The target is a CBS domain-containing protein from Gammaproteobacteria: MHDIPIDHVMTPDPATVSPQSSAAEARRLLDSNVINHLPVVEDGRLVGILSSSDFLKLHLLDGKLPIFADATVSQIMETKVIVLRETSTLLDAAEKLSIGGFHALPVVDRKKRLVGMVTSSDLIGELVSRLDGQRAG

The starting binder is a nanobody: QVQLVESGGGLVQAGGSLRLSCAASGYTSSILTTGWYRQAPGKERELVAGISRLLNVTYYADSVKGRFTISRDNAKNTVYLQMNSLKPEDTAVYYCAAVVDTENFDLYWGQGTQVTVSS

The site is a mostly hydrophobic stretch of the target, with Leu60, Leu61, Lys64 and Gln75 in helices and Leu65, Pro66, Ile67 and Phe68 in a loop. The nanobody meets it with all three binding loops (CDR1, CDR2 and CDR3) and with framework residues Tyr37 and Leu47. Numbering runs sequentially along each chain and follows no antibody scheme. All structures and changes in binding described here are computed, and none has been confirmed by measurement.

The first mutant swaps the binder's Val57 to Ala and Phe105 to Tyr. Val57, in CDR2, rests against the target's Phe68 and Gln75, while Phe105, in CDR3, covers its Leu60 and Leu61. Predicted binding is much weaker than at the start, and no reliable pose emerges. Alanine removes hydrophobic surface and tyrosine adds a hydroxyl, but their effects cannot be separated here.

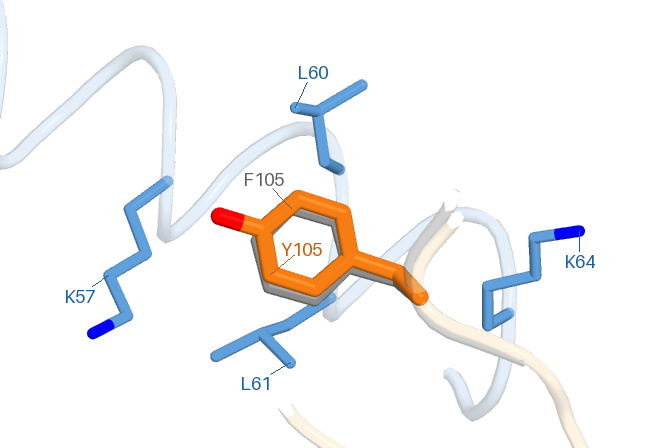
Phe105 to Tyr, overlaid on the earlier pose near target Leu60, Leu61 and Lys64, with the old side chain gray, the new one orange and target residues blue. The close-ups each come from a single predicted structure, whose polar contacts are dashed; only those that persist from model to model count as bonds in the text.

The next mutant combines Phe105 to Tyr with Thr33 to Ala and Gly50 to Asp. Thr33, in CDR1, contacts the target's Leu65 and Ile67, and Gly50, in CDR2, grazes Ile67. The combination is expected to hurt greatly, and its placement is uncertain. Lost packing at 33 or a charge beside the greasy loop could be responsible.

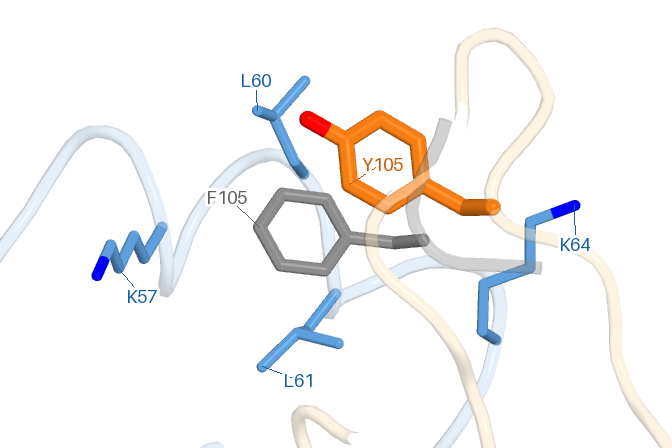
Phe105 to Tyr beside target Lys57, Leu60, Leu61 and Lys64.

Thr33 to Val is then paired with Ser52 to Val. The threonine lies on the target's Leu65 and Ile67, and the CDR2 serine on its Phe68. Predicted affinity is far lower, with no convincing complex. Valine is about the size of threonine but bulkier than serine, so crowding at 52 is one possibility.

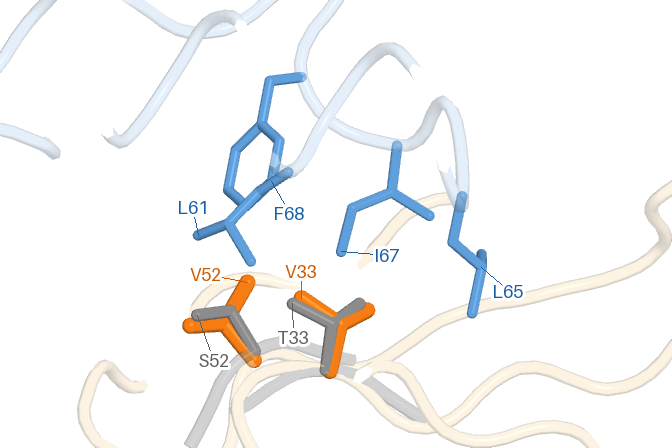
Thr33 to Val and Ser52 to Val, overlaid on the earlier pose near target Leu65, Ile67 and Phe68.

Another mutant joins Thr33 to Val with Leu55 to Asn and Ala97 to Asn. Leu55, in CDR2, leans on the target's Phe68, and Ala97, in CDR3, just reaches its Leu65. This mutant is predicted to bind far more weakly and cannot be placed with confidence. Two polar amides beside hydrophobic side chains may be costly, since they would shed water without finding hydrogen-bond partners.

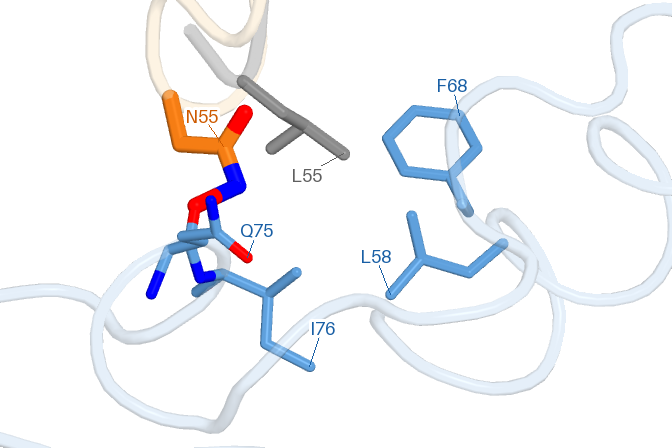
Leu55 to Asn near target Leu58, Phe68, Gln75 and Ile76.

Gly35 to Ala adds a methyl group to a CDR1 residue that brushes the target's Leu65. Predicted binding is weaker, and the pose becomes doubtful. The absence of a side chain at 35 may be what leaves room for Leu65. The starting nanobody remains the best design so far.

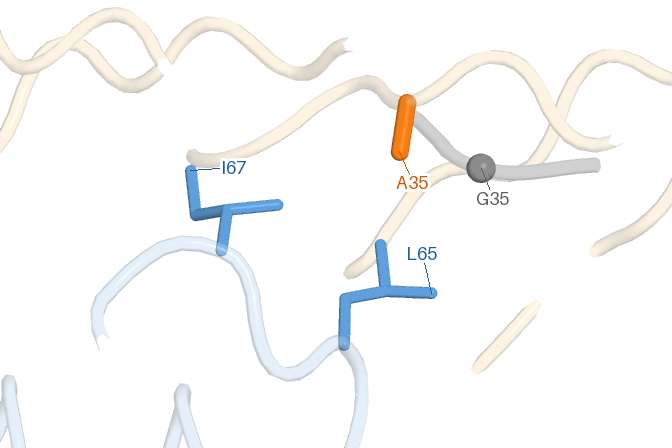
Gly35 to Ala near target Leu65 and Ile67.

Phe105 to Tyr is now made alone, at the ring that covers the target's Leu60 and Leu61. The swap is expected to help, and this mutant becomes the best design so far. Tyr105 keeps both leucines and also reaches the target's Lys64, so slightly wider packing may explain the gain. The result suggests that the earlier losses with this swap came from its companions: Val57 to Ala in one case, and the swaps at 33 or 50 in the other.

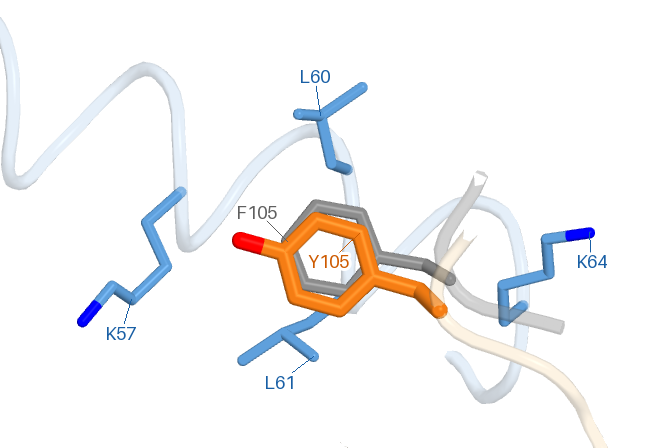
Phe105 to Tyr among target Lys57, Leu60, Leu61 and Lys64.

With Tyr105 carried forward, the next mutant changes Leu32 to Phe, Gly35 to Phe and Leu107 to Ile. Leu32, in CDR1, meets the target's Leu61, while Gly35 lightly touches its Leu65 and Leu107, in CDR3, skims Lys64 and Leu65. Predicted affinity is much lower, and no pose is dependable. Since even alanine is unfavorable at 35, a ring there is a likely contributor, though the other swaps may share the blame.

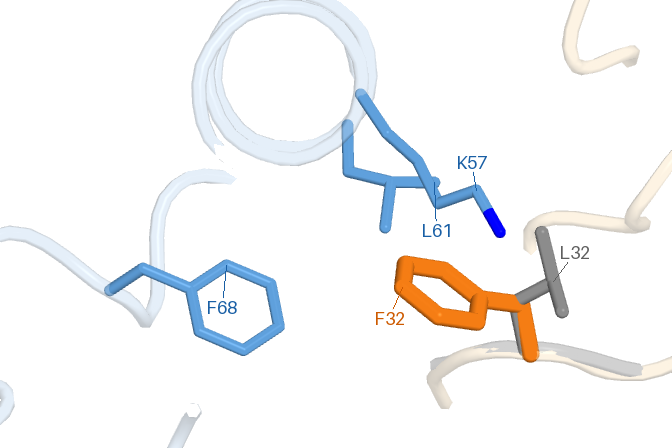
Leu32 to Phe, overlaid on the earlier pose near target Lys57, Leu61 and Phe68.

Tyr105 to Leu with Leu107 to Phe moves an aromatic ring along CDR3. Tyr105 lies across the target's Leu60, Leu61 and Lys64, and Leu107 sits at the fringe of Lys64 and Leu65. The mutant is predicted to bind more weakly. Yet Leu105 keeps the same partners and Phe107 settles against Lys64 and Leu65. The binder's Val99 also gains the target's Leu61, and its Asp101 forms a salt bridge with the target's Lys57. These contacts do not explain the loss, although a flat ring may simply fit better at 105.

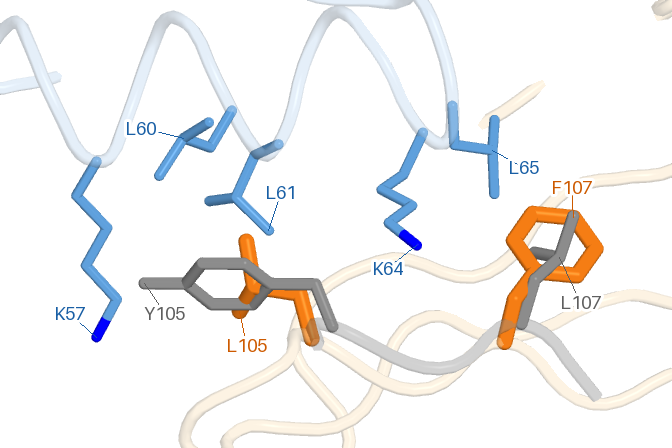
Tyr105 to Leu and Leu107 to Phe beside target Leu60, Leu61, Lys64 and Leu65.

Val99 to Trp enlarges a CDR3 side chain that sits against the target's Lys64 and Leu65. This swap is expected to hurt badly, and it leaves no credible docked arrangement. The indole is probably too large for the space that valine fills.

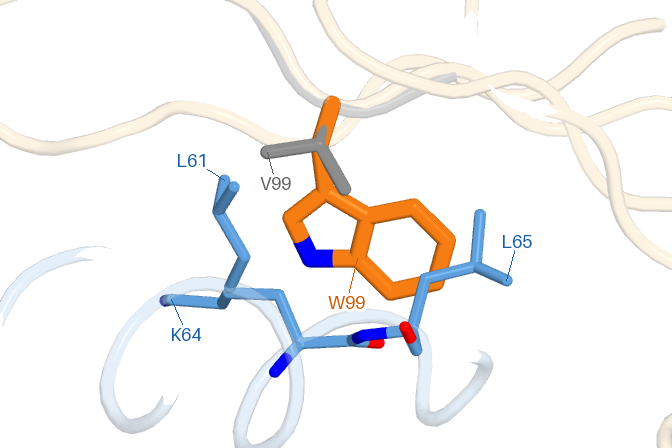
Val99 to Trp, overlaid on the earlier pose near target Leu61, Lys64 and Leu65.

In CDR2, Leu55 to Met and Tyr59 to Phe alter residues that contact the target's Phe68 and Ile67, respectively. Predicted binding is essentially unchanged, and neither swap is kept. Met55 holds Phe68 and adds the target's Leu58, while Phe59 stays on Ile67. Both preserve the hydrophobic surface, and the hydroxyl of Tyr59 appears dispensable in this pairing.

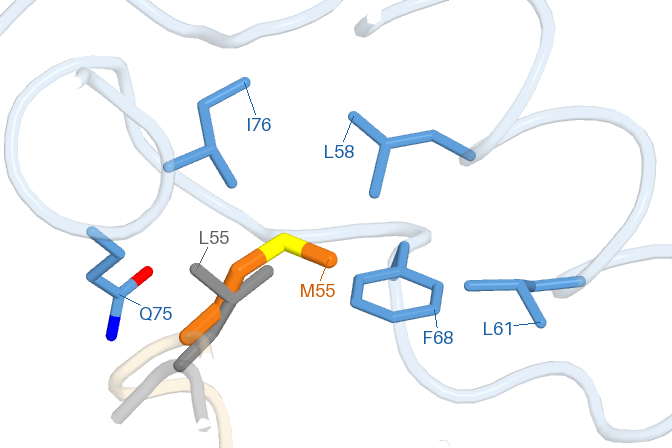
Leu55 to Met near target Leu58, Phe68 and Ile76.

Also in CDR2, Gly50 to Arg is combined with Leu55 to Val and Val57 to Gln. Gly50 borders the target's Ile67, Leu55 contacts its Phe68, and Val57 at this stage touches Ile67, Phe68 and Gln75. Predicted affinity is far lower, with the pose unresolved. A bulky charge, a shortened side chain and a new polar group could each disturb packing around the target's loop.

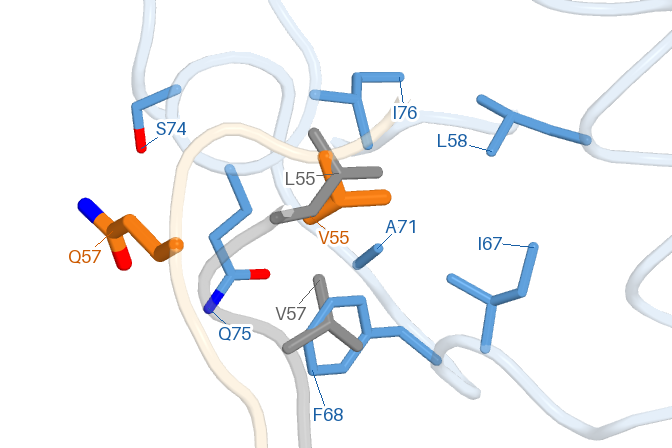
Leu55 to Val and Val57 to Gln near target Ile67, Phe68, Gln75 and Ile76.

Thr33 to Val is next paired with Leu54 to Asp. In the best design so far, Thr33 touches the target's Ile67 and Phe68, while Leu54, in CDR2, has no lasting contact with the target. This mutant is predicted to bind more tightly, and both swaps are carried forward. Val33 contacts the target's Leu61, Leu65, Ile67 and Phe68, Asp54 stays clear, and the binder's Asn56 gains a backbone-to-backbone hydrogen bond with the target's Gln75.

A methyl in place of a hydroxyl plausibly suits this hydrophobic cluster, but Asp54 could also contribute by adjusting CDR2. The earlier losses with Val33 may therefore reflect the accompanying swaps or the different background.

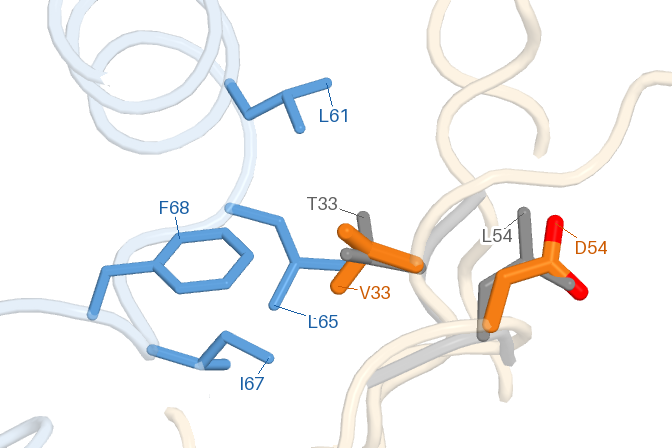
Thr33 to Val and Leu54 to Asp, with target Leu61, Leu65, Ile67 and Phe68.

Gly50 to Lys changes only the glycine at the edge of the target's Ile67. Predicted binding is much weaker, and the nanobody finds no well-defined position. Aspartate, arginine and lysine at 50 have now all appeared in mutants with large predicted losses. The likely problem is bulk or buried charge of either sign, although only lysine is tested alone.

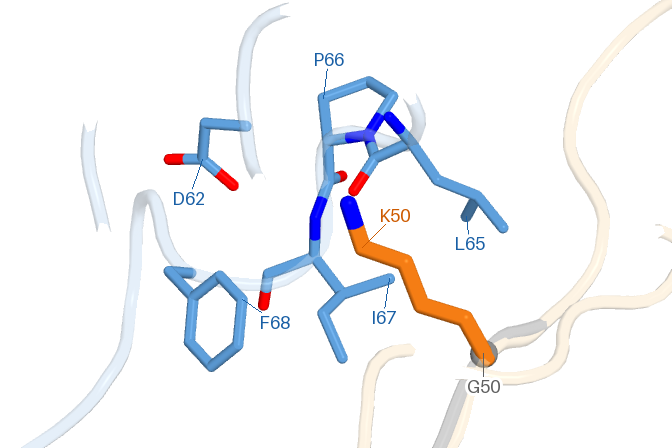
Gly50 to Lys, overlaid on the earlier pose near target Leu65, Pro66, Ile67 and Phe68.

The following mutant swaps Asn56 to Pro, Glu103 to Pro and Tyr105 to Phe. Asn56 makes backbone hydrogen bonds with the target's Gln75, Glu103 in CDR3 has no consistent partner on the target, and Tyr105 covers its Leu60, Leu61 and Lys64. Predicted affinity is higher, making this the best design so far.

Pro56 gives up the backbone-to-backbone bond, but keeps a backbone hydrogen bond to Gln75 and now packs against that residue. Pro103 remains off the target, and Phe105 retains all the tyrosine's partners, so the hydroxyl is not needed to reach Lys64 here. The prolines may stiffen their loops in a useful shape, though no single swap can be credited.

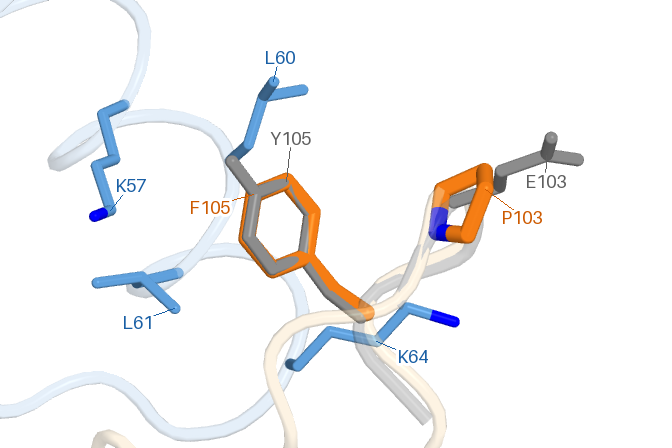
Tyr105 to Phe and Glu103 to Pro near target Leu60, Leu61 and Lys64.

Thr58 to Val replaces a CDR2 residue that only just reaches the target's Ile67. The swap is expected to make little difference and is not kept. Val58 has no persistent contact with the target, so its extra hydrophobicity presumably has nothing to act on.

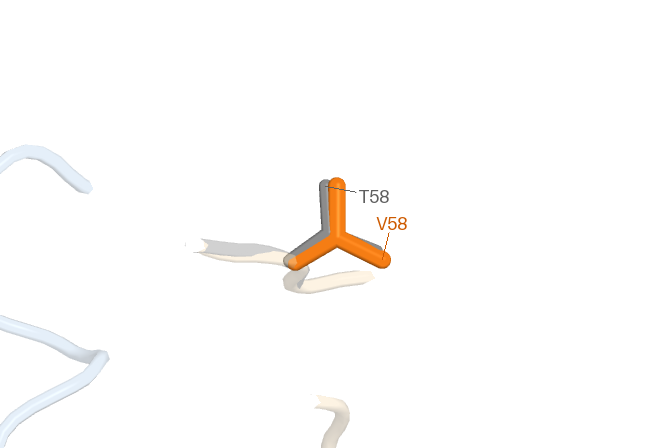
Thr58 to Val, with no target residue close enough to be drawn.

Pro56 to Arg is combined with Leu107 to Lys. The proline packs and hydrogen-bonds with the target's Gln75, and the leucine grazes its Lys64 and Leu65. The mutant is predicted to bind much more weakly, and its pose is unreliable. Arginine would release the proline's restraint on the loop, while Lys107 would bring a like charge near the target's Lys64, and either could matter.

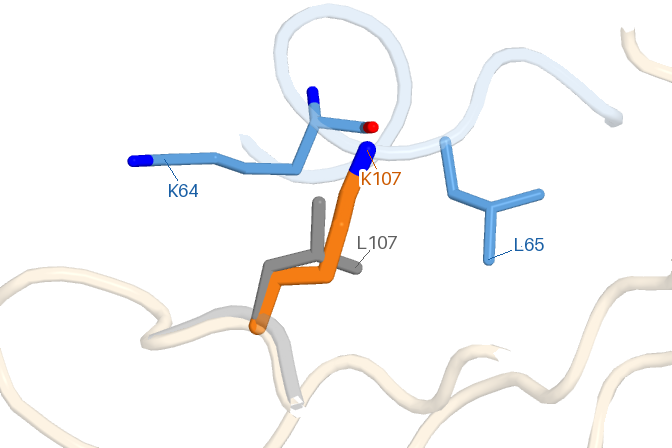
Leu107 to Lys, overlaid on the earlier pose near target Lys64 and Leu65.

The best design overall carries Thr33 to Val, Leu54 to Asp, Asn56 to Pro and Glu103 to Pro, with position 105 back at its original phenylalanine. Its predicted binding is much stronger than that of the starting nanobody, and its modelled interface is moderately confident.

Its sequence is: QVQLVESGGGLVQAGGSLRLSCAASGYTSSILVTGWYRQAPGKERELVAGISRDLPVTYYADSVKGRFTISRDNAKNTVYLQMNSLKPEDTAVYYCAAVVDTPNFDLYWGQGTQVTVSS

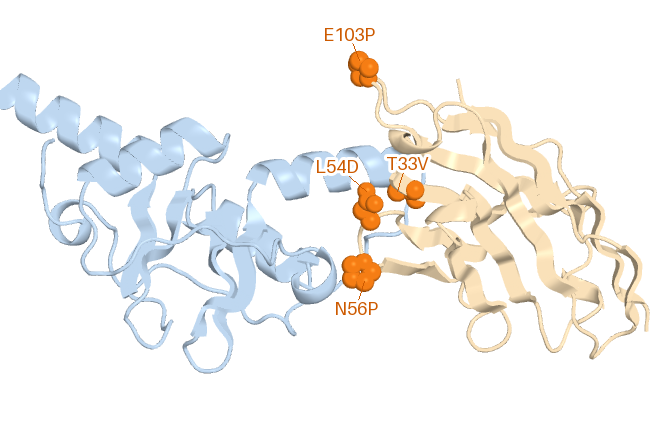
The whole final complex, with the target pale blue, the binder pale orange and the side chains that differ from the start shown as orange spheres.

For this target, the predictions favor a closely fitted hydrophobic surface. The binder's Val33 sits among the target's Leu61, Leu65, Ile67 and Phe68, with Leu32 also on Leu61. An aromatic ring at 105, either Phe or Tyr, covers the target's Leu60, Leu61 and Lys64, beside a compact valine at 99. The framework's Tyr37 and Leu47 rest on the target's Leu65. In CDR2, the favored pattern is a small Ser52, a long hydrophobic side chain at 55 and Val57 around the target's Phe68, with a ring at 59 on its Ile67. Proline at 56, against the target's Gln75, is favored as part of a set that includes Pro103, and aspartate is accommodated at 54, away from the target.

The predictions also favor keeping glycine at 35 and 50 and avoiding a large ring at 99. Shorter or more polar side chains at 55 and 57, and replacements for Leu107, look unpromising, although that evidence comes only from combined swaps. Added hydrophobicity seems useful only where it has both room and a partner, and charges are best kept away from the target's Leu65 and Ile67.